# Designing an antibody against a plant PABC domain

The target is the PABC domain of polyadenylate-binding protein 3 from Arabidopsis thaliana.

Target sequence: PISKLTSSLASASPADRTRMLGEQLYPLVERHEPLHVAKVTGMLLEMDQAEILHLMESPEALKSKVSEALDVLRLSVD

Starting antibody Fv, numbered sequentially along each chain: VH: QITLKESGPTLVKPTQTLTLTCTFSGFSLSISDLDISWIRQPPGKALEWLALIFSNDFVINNPSLKSRLTVTKDTSKNQVVLTMTNMDPVDTATYYCARVVGFFIFAYWGQGTLVTVSS VL: DIQMTQSPSSLSTSVGDRVTITCRASQGISKYLAWYQQKPGKAPKLLIYEASTLYSGVASRFSGSGSGTDFTFTISSLQPEDVATYFCQQNYRDDPTFGQGTKLEIK

Modelled complex:
Amino acid sequence: PISKLTSSLASASPADRTRMLGEQLYPLVERHEPLHVAKVTGMLLEMDQAEILHLMESPEALKSKVSEALDVLRLSVD
Amino acid sequence: QITLKESGPTLVKPTQTLTLTCTFSGFSLSISDLDISWIRQPPGKALEWLALIFSNDFVINNPSLKSRLTVTKDTSKNQVVLTMTNMDPVDTATYYCARVVGFFIFAYWGQGTLVTVSS
Amino acid sequence: DIQMTQSPSSLSTSVGDRVTITCRASQGISKYLAWYQQKPGKAPKLLIYEASTLYSGVASRFSGSGSGTDFTFTISSLQPEDVATYFCQQNYRDDPTFGQGTKLEIK
């Protein structure tokens, strides 16, 4: 549950927090974007922790952010 | 200009842990700004993707090797470190690090380092 | 995972000849395919991404085409410096895989 994750995040290093959030966020992103899951997840992890936790609890907010990330990703190759 | 260089042991015994280092040098960028991937090539065989570490330290691993791989950054040394446990002779390969652009496009590669696993 | 199969495995031809190499994916990958050149003892070099887009600084004699499962890489006029192994790579999902390569030599 989110409350146990929040407790664990409070005691983790910044790098560990990124990994922990990413492991939880990845399967949620996969439900909306099965092709580019890892890259989209990585992009969403640039947001602050409160926003990431909100996305984990709001499927509609997550869907919107995934769509935004895909638009950005499409333009990123030289 | 950007350069990547792999370093570490060239000979490892079965069951030992391999640690490889990818050192980045570039005029305007640091390792903390880069997405870096590890890829290996067994002699005479196809390249195999191992892992990707994003600029923000998020890591994804090849699922077939996930339990054996750890990838971290050491920003003070401009390095990415790959650790691979329980090495076996089938893991003998040239190991490369590469800069990722876009979505799993490997734009710049290091020279590679051959790691031989034998007793 | 998505298997990438190249043909031919090796090719010997003359300077100035047109070279064609194919790559087939075990399932549809849309246009998410890249081509690399690897000279002996050297790191791979990206030539083409998204099936047909030349990477910055790559010579115009290199080209690619295809979508879905069947892809073609072409060198319009072979030059001596093109001796290398060429391989394809899919980036359709979070599990990129590579073809086994085509070794290109000059007669």

All structures and binding effects here are computed, not measured.

## 1. Heavy F54Y

Heavy F54, in CDR-H2, rests against target A38 and K39. Does F54Y retain, exceed or fall short of the starting design's predicted binding?

It falls short. The candidate has no reliable pose, so we can only infer that the added hydroxyl fits this spot poorly.

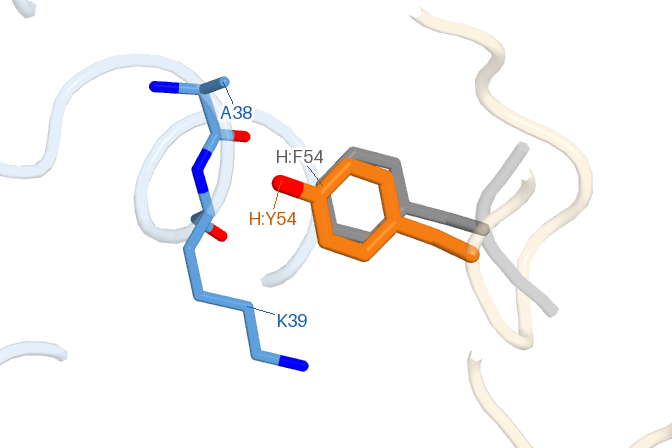
Heavy F54Y beside target A38 and K39, with the old side chain gray, the new one orange and target residues blue. Only one of the repeated predictions is pictured each time, with dashes for its possible hydrogen bonds; some don't hold up in repeat predictions, and the text doesn't count them.

## 2. Heavy F103I

Heavy F103, in CDR-H3, touches target H36, K39 and L73. Does F103I strengthen, weaken or preserve binding?

It weakens it, by this estimate. The new contacts are uncertain, but isoleucine branches close to the backbone and may be the wrong shape despite being hydrophobic.

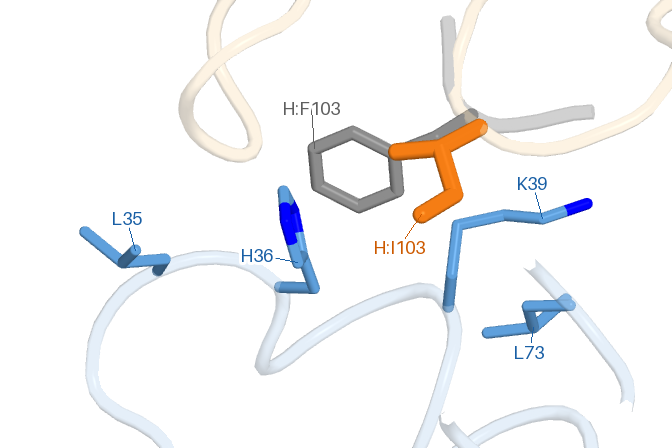
Heavy F103I with target L35, H36, K39 and L73.

## 3. Heavy F54V/G102Y and light D94W

Heavy F54 meets target A38 and K39, while heavy G102 grazes target K39, L73, S76 and V77. Light D94, in CDR-L3, hydrogen-bonds to target Y26 and the backbone of V37 and A38. What is the impact of mutating all three?

Strongly negative, most likely, and no dependable pose emerges. Tryptophan cannot reproduce aspartate's hydrogen bonding, but any of the mutations could contribute.

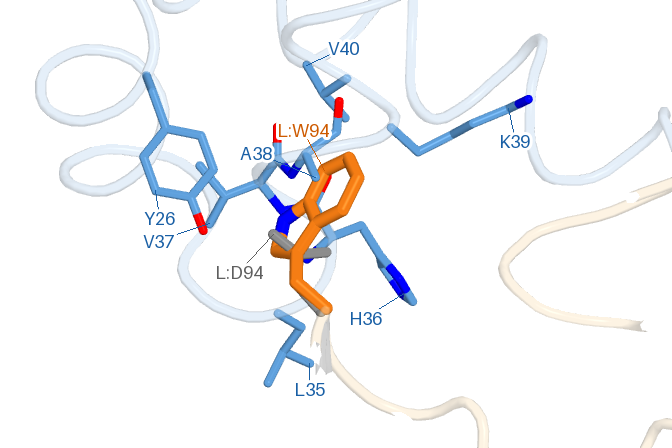
Light D94W, laid onto the earlier design's pose, with target Y26 and L35 through V40.

## 4. Light Y92L

Light Y92, in CDR-L3, leans on target L35. Is Y92L a gain or a loss?

Neither, by prediction, so the starting design remains the running best. Leucine still touches target L35, suggesting that this contact needs no ring. Heavy I60 and light D94 gain packing against target Y26, while light D94 loses its hydrogen bond to the target's V37 backbone.

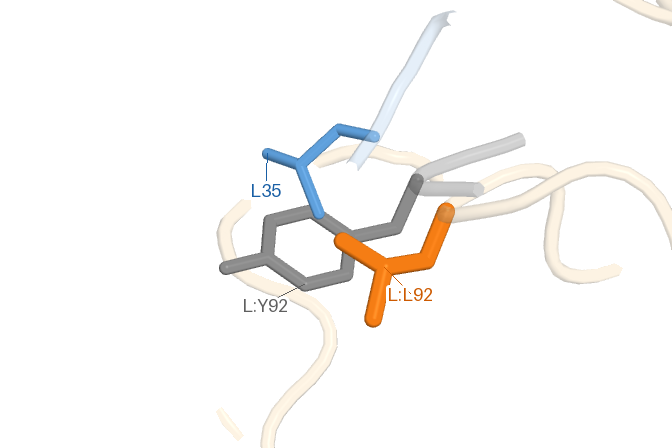
Light Y92L beside target L35.

## 5. Heavy F58G

Heavy F58, in CDR-H2, lies across the target's helical residues G22, T41, G42 and L45. Does F58G match, beat or trail the running best?

It is predicted to trail far behind, with no trustworthy pose. The target's glycines probably leave a hollow that a ring can fill and another glycine cannot.

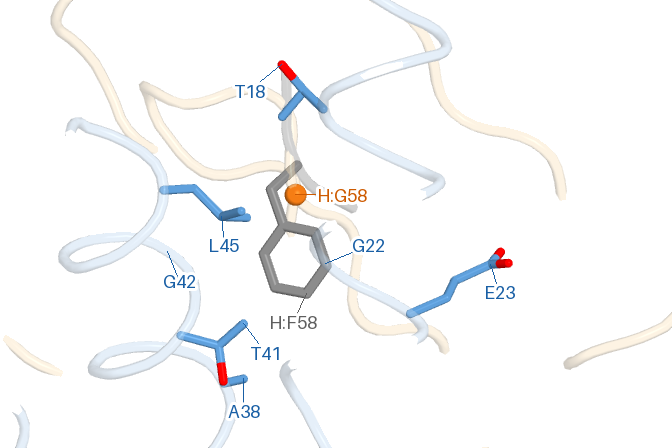
Heavy F58G, laid onto the earlier design's pose, with target residues including G22, T41, G42 and L45.

## 6. Heavy F58Y/F103L/F104W

Heavy F58 covers the glycine patch, heavy F103 meets target H36, K39 and L73, and heavy F104 has no consistent target contact. Do these mutations strengthen, weaken or preserve binding?

They strengthen it, by this estimate, and all three enter the running best. Heavy Y58 adds contact with target T18, heavy L103 keeps target H36 and L73, and heavy W104 reaches target K39.

Elsewhere, light Y55 meets target V77, and light D94 trades its hydrogen bond to target Y26 for a backbone bond with L35. Heavy F54 leaves target A38, and heavy N56 loses its hydrogen bond to target E46. Broader aromatic coverage may help, though no single mutation can take the credit.

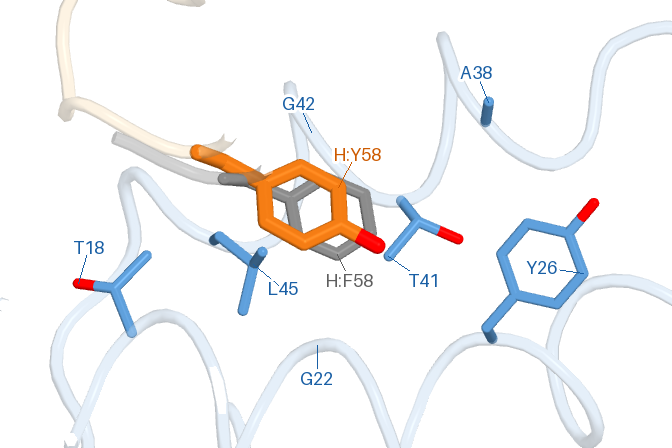
Heavy F58Y with target residues including T18, G22, T41, G42 and L45.

## 7. Heavy S55T/L103W and light R93S

Heavy S55 hydrogen-bonds to target E46, heavy L103 touches target H36 and L73, and light R93 lies against target L35. How do these mutations affect binding?

Very negatively, the prediction says, and the pose is unresolved. Tryptophan may crowd the leucine's site, but its effect cannot be separated from the others.

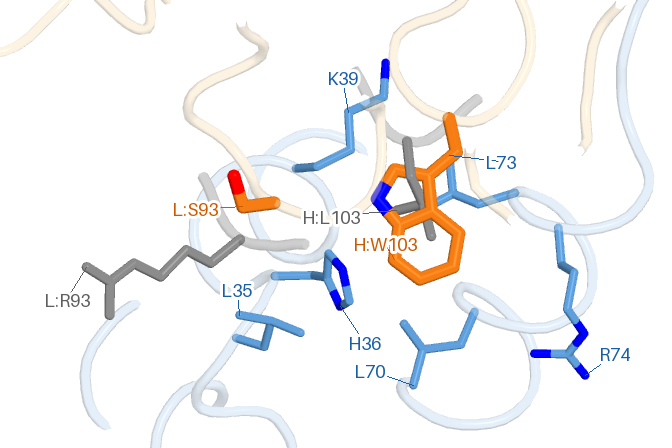
Heavy L103W and light R93S with target L35, H36, K39, L70, L73 and R74.

## 8. Heavy G102Y

In the running best, the backbone of heavy G102 hydrogen-bonds to target K39. Is G102Y alone a gain or a loss?

A predicted loss. Tyrosine touches target V77, but the backbone bond disappears, along with heavy V101's contact with target V77 and heavy S55's bond to target E46. Some earlier contacts return without making up the difference. Glycine probably permits a CDR-H3 fit that a bulky residue disturbs.

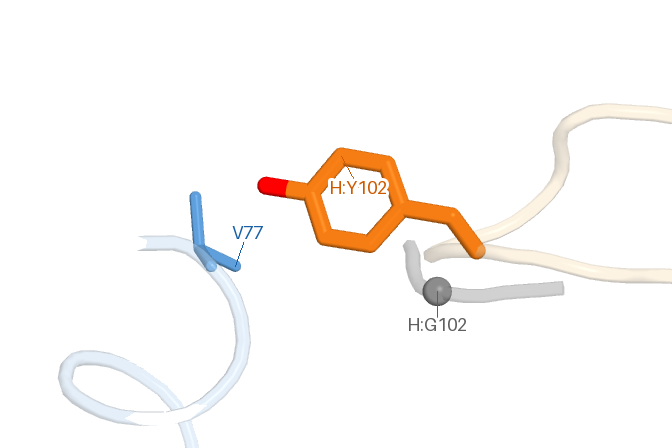
Heavy G102Y near target V77, with the old binder laid onto the new pose.

## 9. Light K31S

Light K31, in CDR-L1, makes no lasting contact with the target. Does K31S retain, exceed or fall short of the running best's predicted binding?

It exceeds it and is carried forward. Serine makes no lasting contact either, so the contacts do not explain the gain.

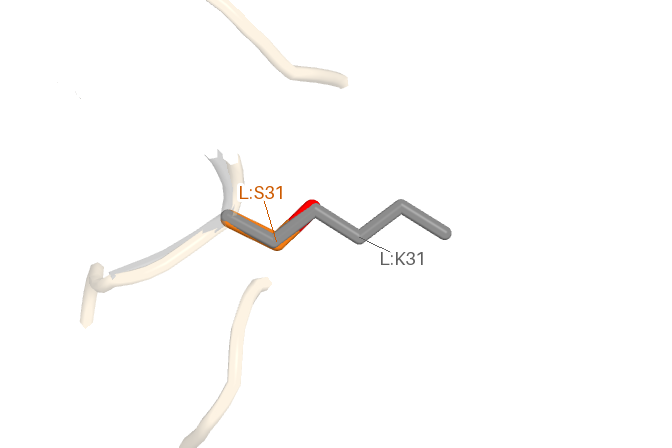
Light K31S, with no target residue close enough to draw.

## 10. Light Y92N

Light Y92 touches target L35 and hydrogen-bonds through its backbone to target H36. Does Y92N strengthen, weaken or preserve binding?

It weakens it, by this estimate. The backbone bond survives, but the contact with target L35 goes. Small, polar asparagine probably covers that hydrophobic side chain less well than tyrosine or leucine.

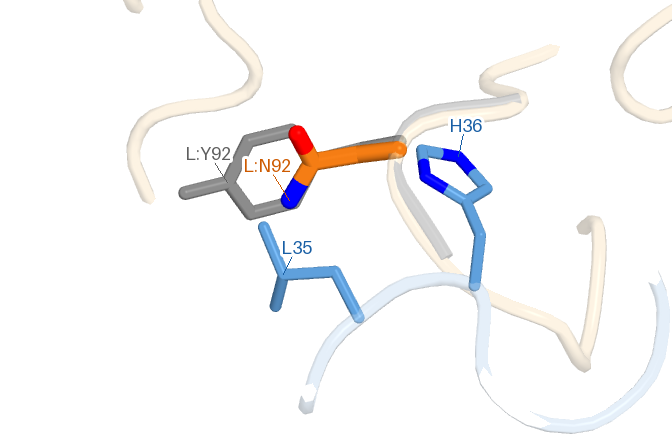
Light Y92N with target L35 and H36.

## 11. Heavy I60V

Heavy I60, in CDR-H2, sits against target A38. What is the impact of trimming it to valine?

Positive, most likely, and I60V joins the running best. Valine still reaches target A38, while light D94 gains contact with target V37 and loses a hydrogen bond to the target's K39 backbone. The shorter side chain may let neighboring loops settle more comfortably.

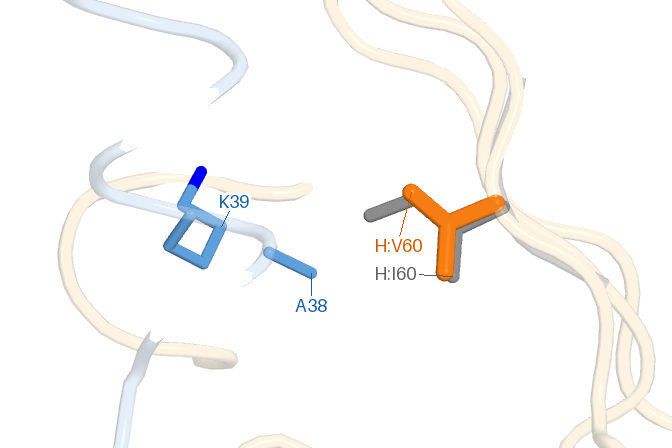
Heavy I60V with target A38 and K39.

## 12. Heavy Y58F and light Y55R/Y92N

Heavy Y58 spans the glycine patch and target T18. Light Y55, in CDR-L2, touches target V77 and D78, and light Y92 meets target L35 and H36. Is this combination a gain or a loss?

A large predicted loss. Light R55 forms a salt bridge with target D78, which also gains light S56 as a partner but loses its hydrogen bond to light Y49. Meanwhile, the mutated residues give up packing against target T18, G42, V77 and L35. The new polar contacts apparently cannot compensate.

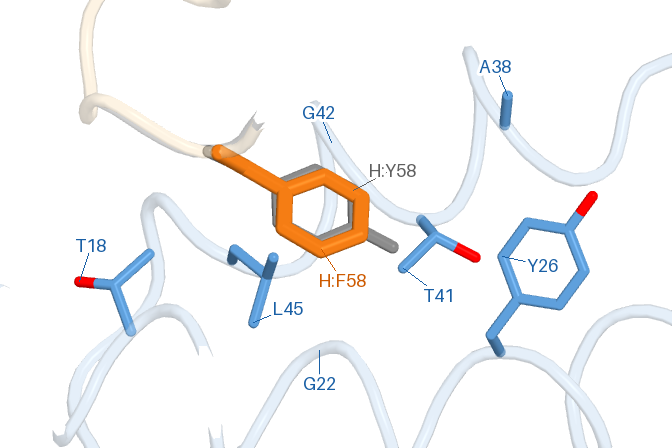
Heavy Y58F with target residues including T18, G22, T41, G42 and L45.

## 13. Heavy W104F

Heavy W104, in CDR-H3, lies against target K39. Does returning to phenylalanine match, beat or trail the running best?

It trails by a wide predicted margin. The smaller ring still touches target K39, but hydrogen bonds vanish between light Y49 and target D78, and between light N91's backbone and target H36. Tryptophan's bulk may help position the light chain.

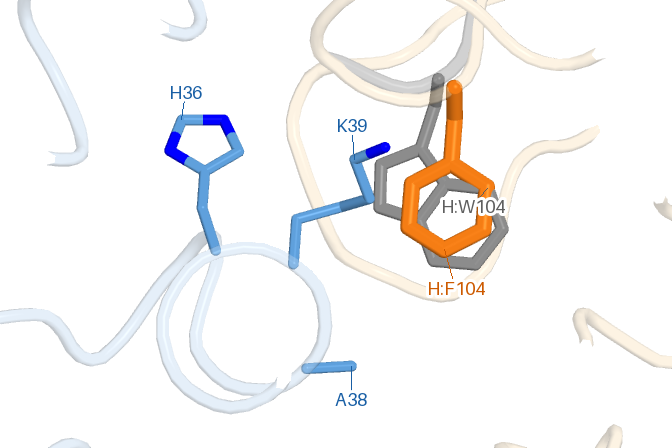
Heavy W104F with target H36, A38 and K39.

## 14. Heavy F54L and light Y55W/S56Y

Heavy F54 now contacts target K39 and G42. Light Y55 covers target V77 and D78, and light S56 just brushes the latter. Do these mutations strengthen, weaken or preserve binding?

They weaken it greatly, by this estimate. Heavy L54 loses target K39, while light W55 and Y56 only skim the target's tail. Heavy V101's contact with target V77 and light Y49's bond to target D78 also go. Looser packing at both sites is a plausible cause.

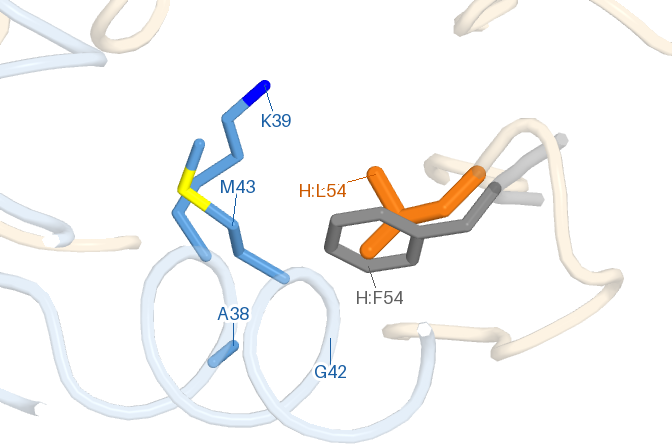
Heavy F54L with target A38, K39, G42 and M43.

## 15. Heavy Y58F

Heavy Y58 touches target T18, G22, T41, G42 and L45. What is the impact of removing only its hydroxyl?

Negative, most likely. Phenylalanine loses target G42 and keeps the rest. The tyrosine has no modelled hydrogen bond to the target, so its hydroxyl may instead influence how the ring sits.

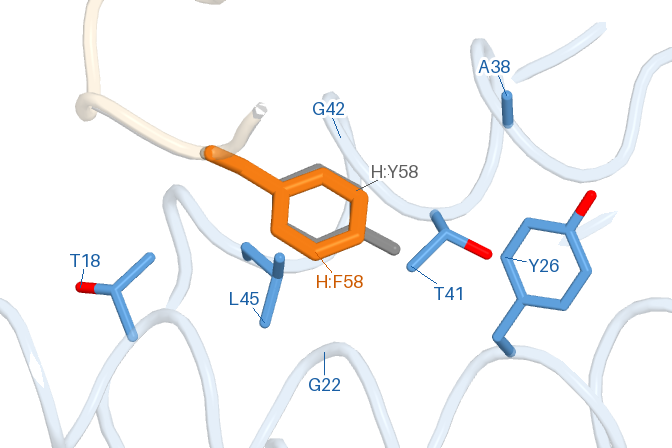
Heavy Y58F amid target T18, G22, Y26, A38, T41, G42 and L45.

## 16. Heavy L103R

Heavy L103 nestles against target H36 and L73. Is L103R a gain or a loss?

A large predicted loss, with no convincing pose. Arginine would bring positive charge to a partly hydrophobic site near target K39, probably an unfavorable setting for it.

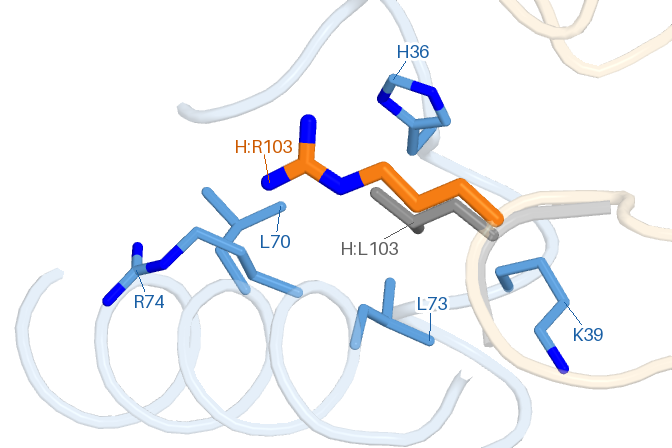
Heavy L103R with target H36, K39, L70, L73 and R74.

## 17. Heavy W104Q

Heavy W104 rests on target K39. Does W104Q retain, exceed or fall short of the running best's predicted binding?

It falls far short. Glutamine keeps the contact, and light D94 even gains a hydrogen bond to the target's K39 backbone, so the contacts do not explain the drop. Together with W104F, this suggests that tryptophan's size and shape matter.

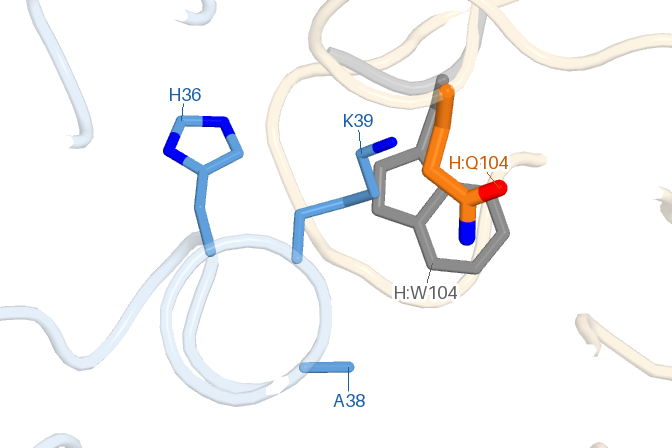
Heavy W104Q with target H36, A38 and K39.

## 18. Heavy I31T and light Y92N/R93N

Heavy I31, in CDR-H1, has no stable target contact. Light Y92 and R93 both touch target L35, and the tyrosine's backbone bonds to target H36. Do these mutations strengthen, weaken or preserve binding?

They strengthen it, by this estimate, and all three are kept. Heavy T31 still lacks a stable contact, light N92 retains only the backbone bond, and light N93 touches target L35. Light Y49 loses its bond to target D78, light D94 loses packing against target V37, and heavy D33 approaches the similarly charged target E46.

These contacts do not explain the gain. Since light Y92N alone is unfavorable in candidate 10, the other mutations may outweigh its cost or change its context.

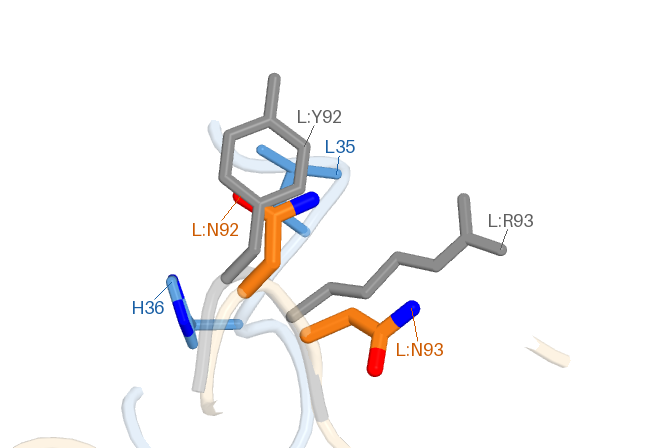
Light Y92N/R93N with target L35 and H36.

## What this target wants from a binder

Candidate 18 is the best overall, with predicted binding far better than the start. It carries heavy I31T/F58Y/I60V/F103L/F104W and light K31S/Y92N/R93N.

Final sequence: VH: QITLKESGPTLVKPTQTLTLTCTFSGFSLSTSDLDISWIRQPPGKALEWLALIFSNDYVVNNPSLKSRLTVTKDTSKNQVVLTMTNMDPVDTATYYCARVVGLWIFAYWGQGTLVTVSS VL: DIQMTQSPSSLSTSVGDRVTITCRASQGISSYLAWYQQKPGKAPKLLIYEASTLYSGVASRFSGSGSGTDFTFTISSLQPEDVATYFCQQNNNDDPTFGQGTKLEIK

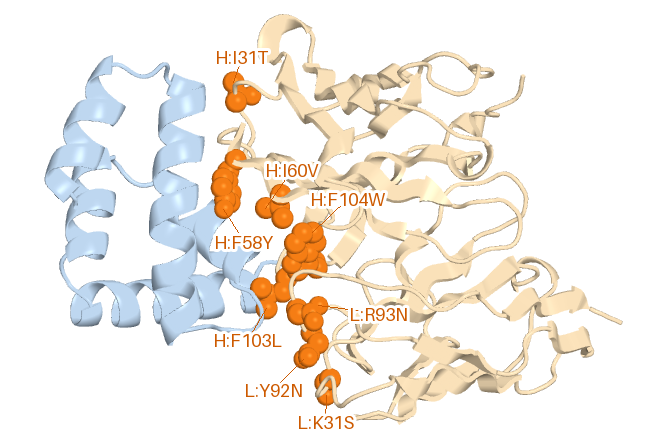
The final complex, with the target pale blue, the binder pale orange and side chains that differ from the start as orange spheres.

The predictions favor specific rings against the target's helices: tyrosine at heavy 58 over target G22 and G42, and phenylalanine at heavy 54 and tryptophan at heavy 104 beside target K39. They prefer moderate hydrophobic side chains nearby, with leucine at heavy 103 against target H36 and L73, and valine at heavy 60 against target A38.

Polar contacts complete the modelled interface, though most are not tested individually. Target K39 takes a salt bridge from heavy D35 and a backbone bond from heavy G102. Heavy S55 bonds to target E46, and light D94 to the target backbone around V37 and A38. At the target's tail, heavy V101 and I105 and light Y49 and Y55 surround V77. Light 92 is more forgiving, depending on context, and serine is favored at light 31 for no visible reason.

The predictions argue against stripping the ring from heavy 58, shrinking heavy 104, putting tyrosine at heavy 54 or 102, and using isoleucine or arginine at heavy 103. They favor close attention to shape, since the same hydroxyl that helps at heavy 58 hurts at heavy 54.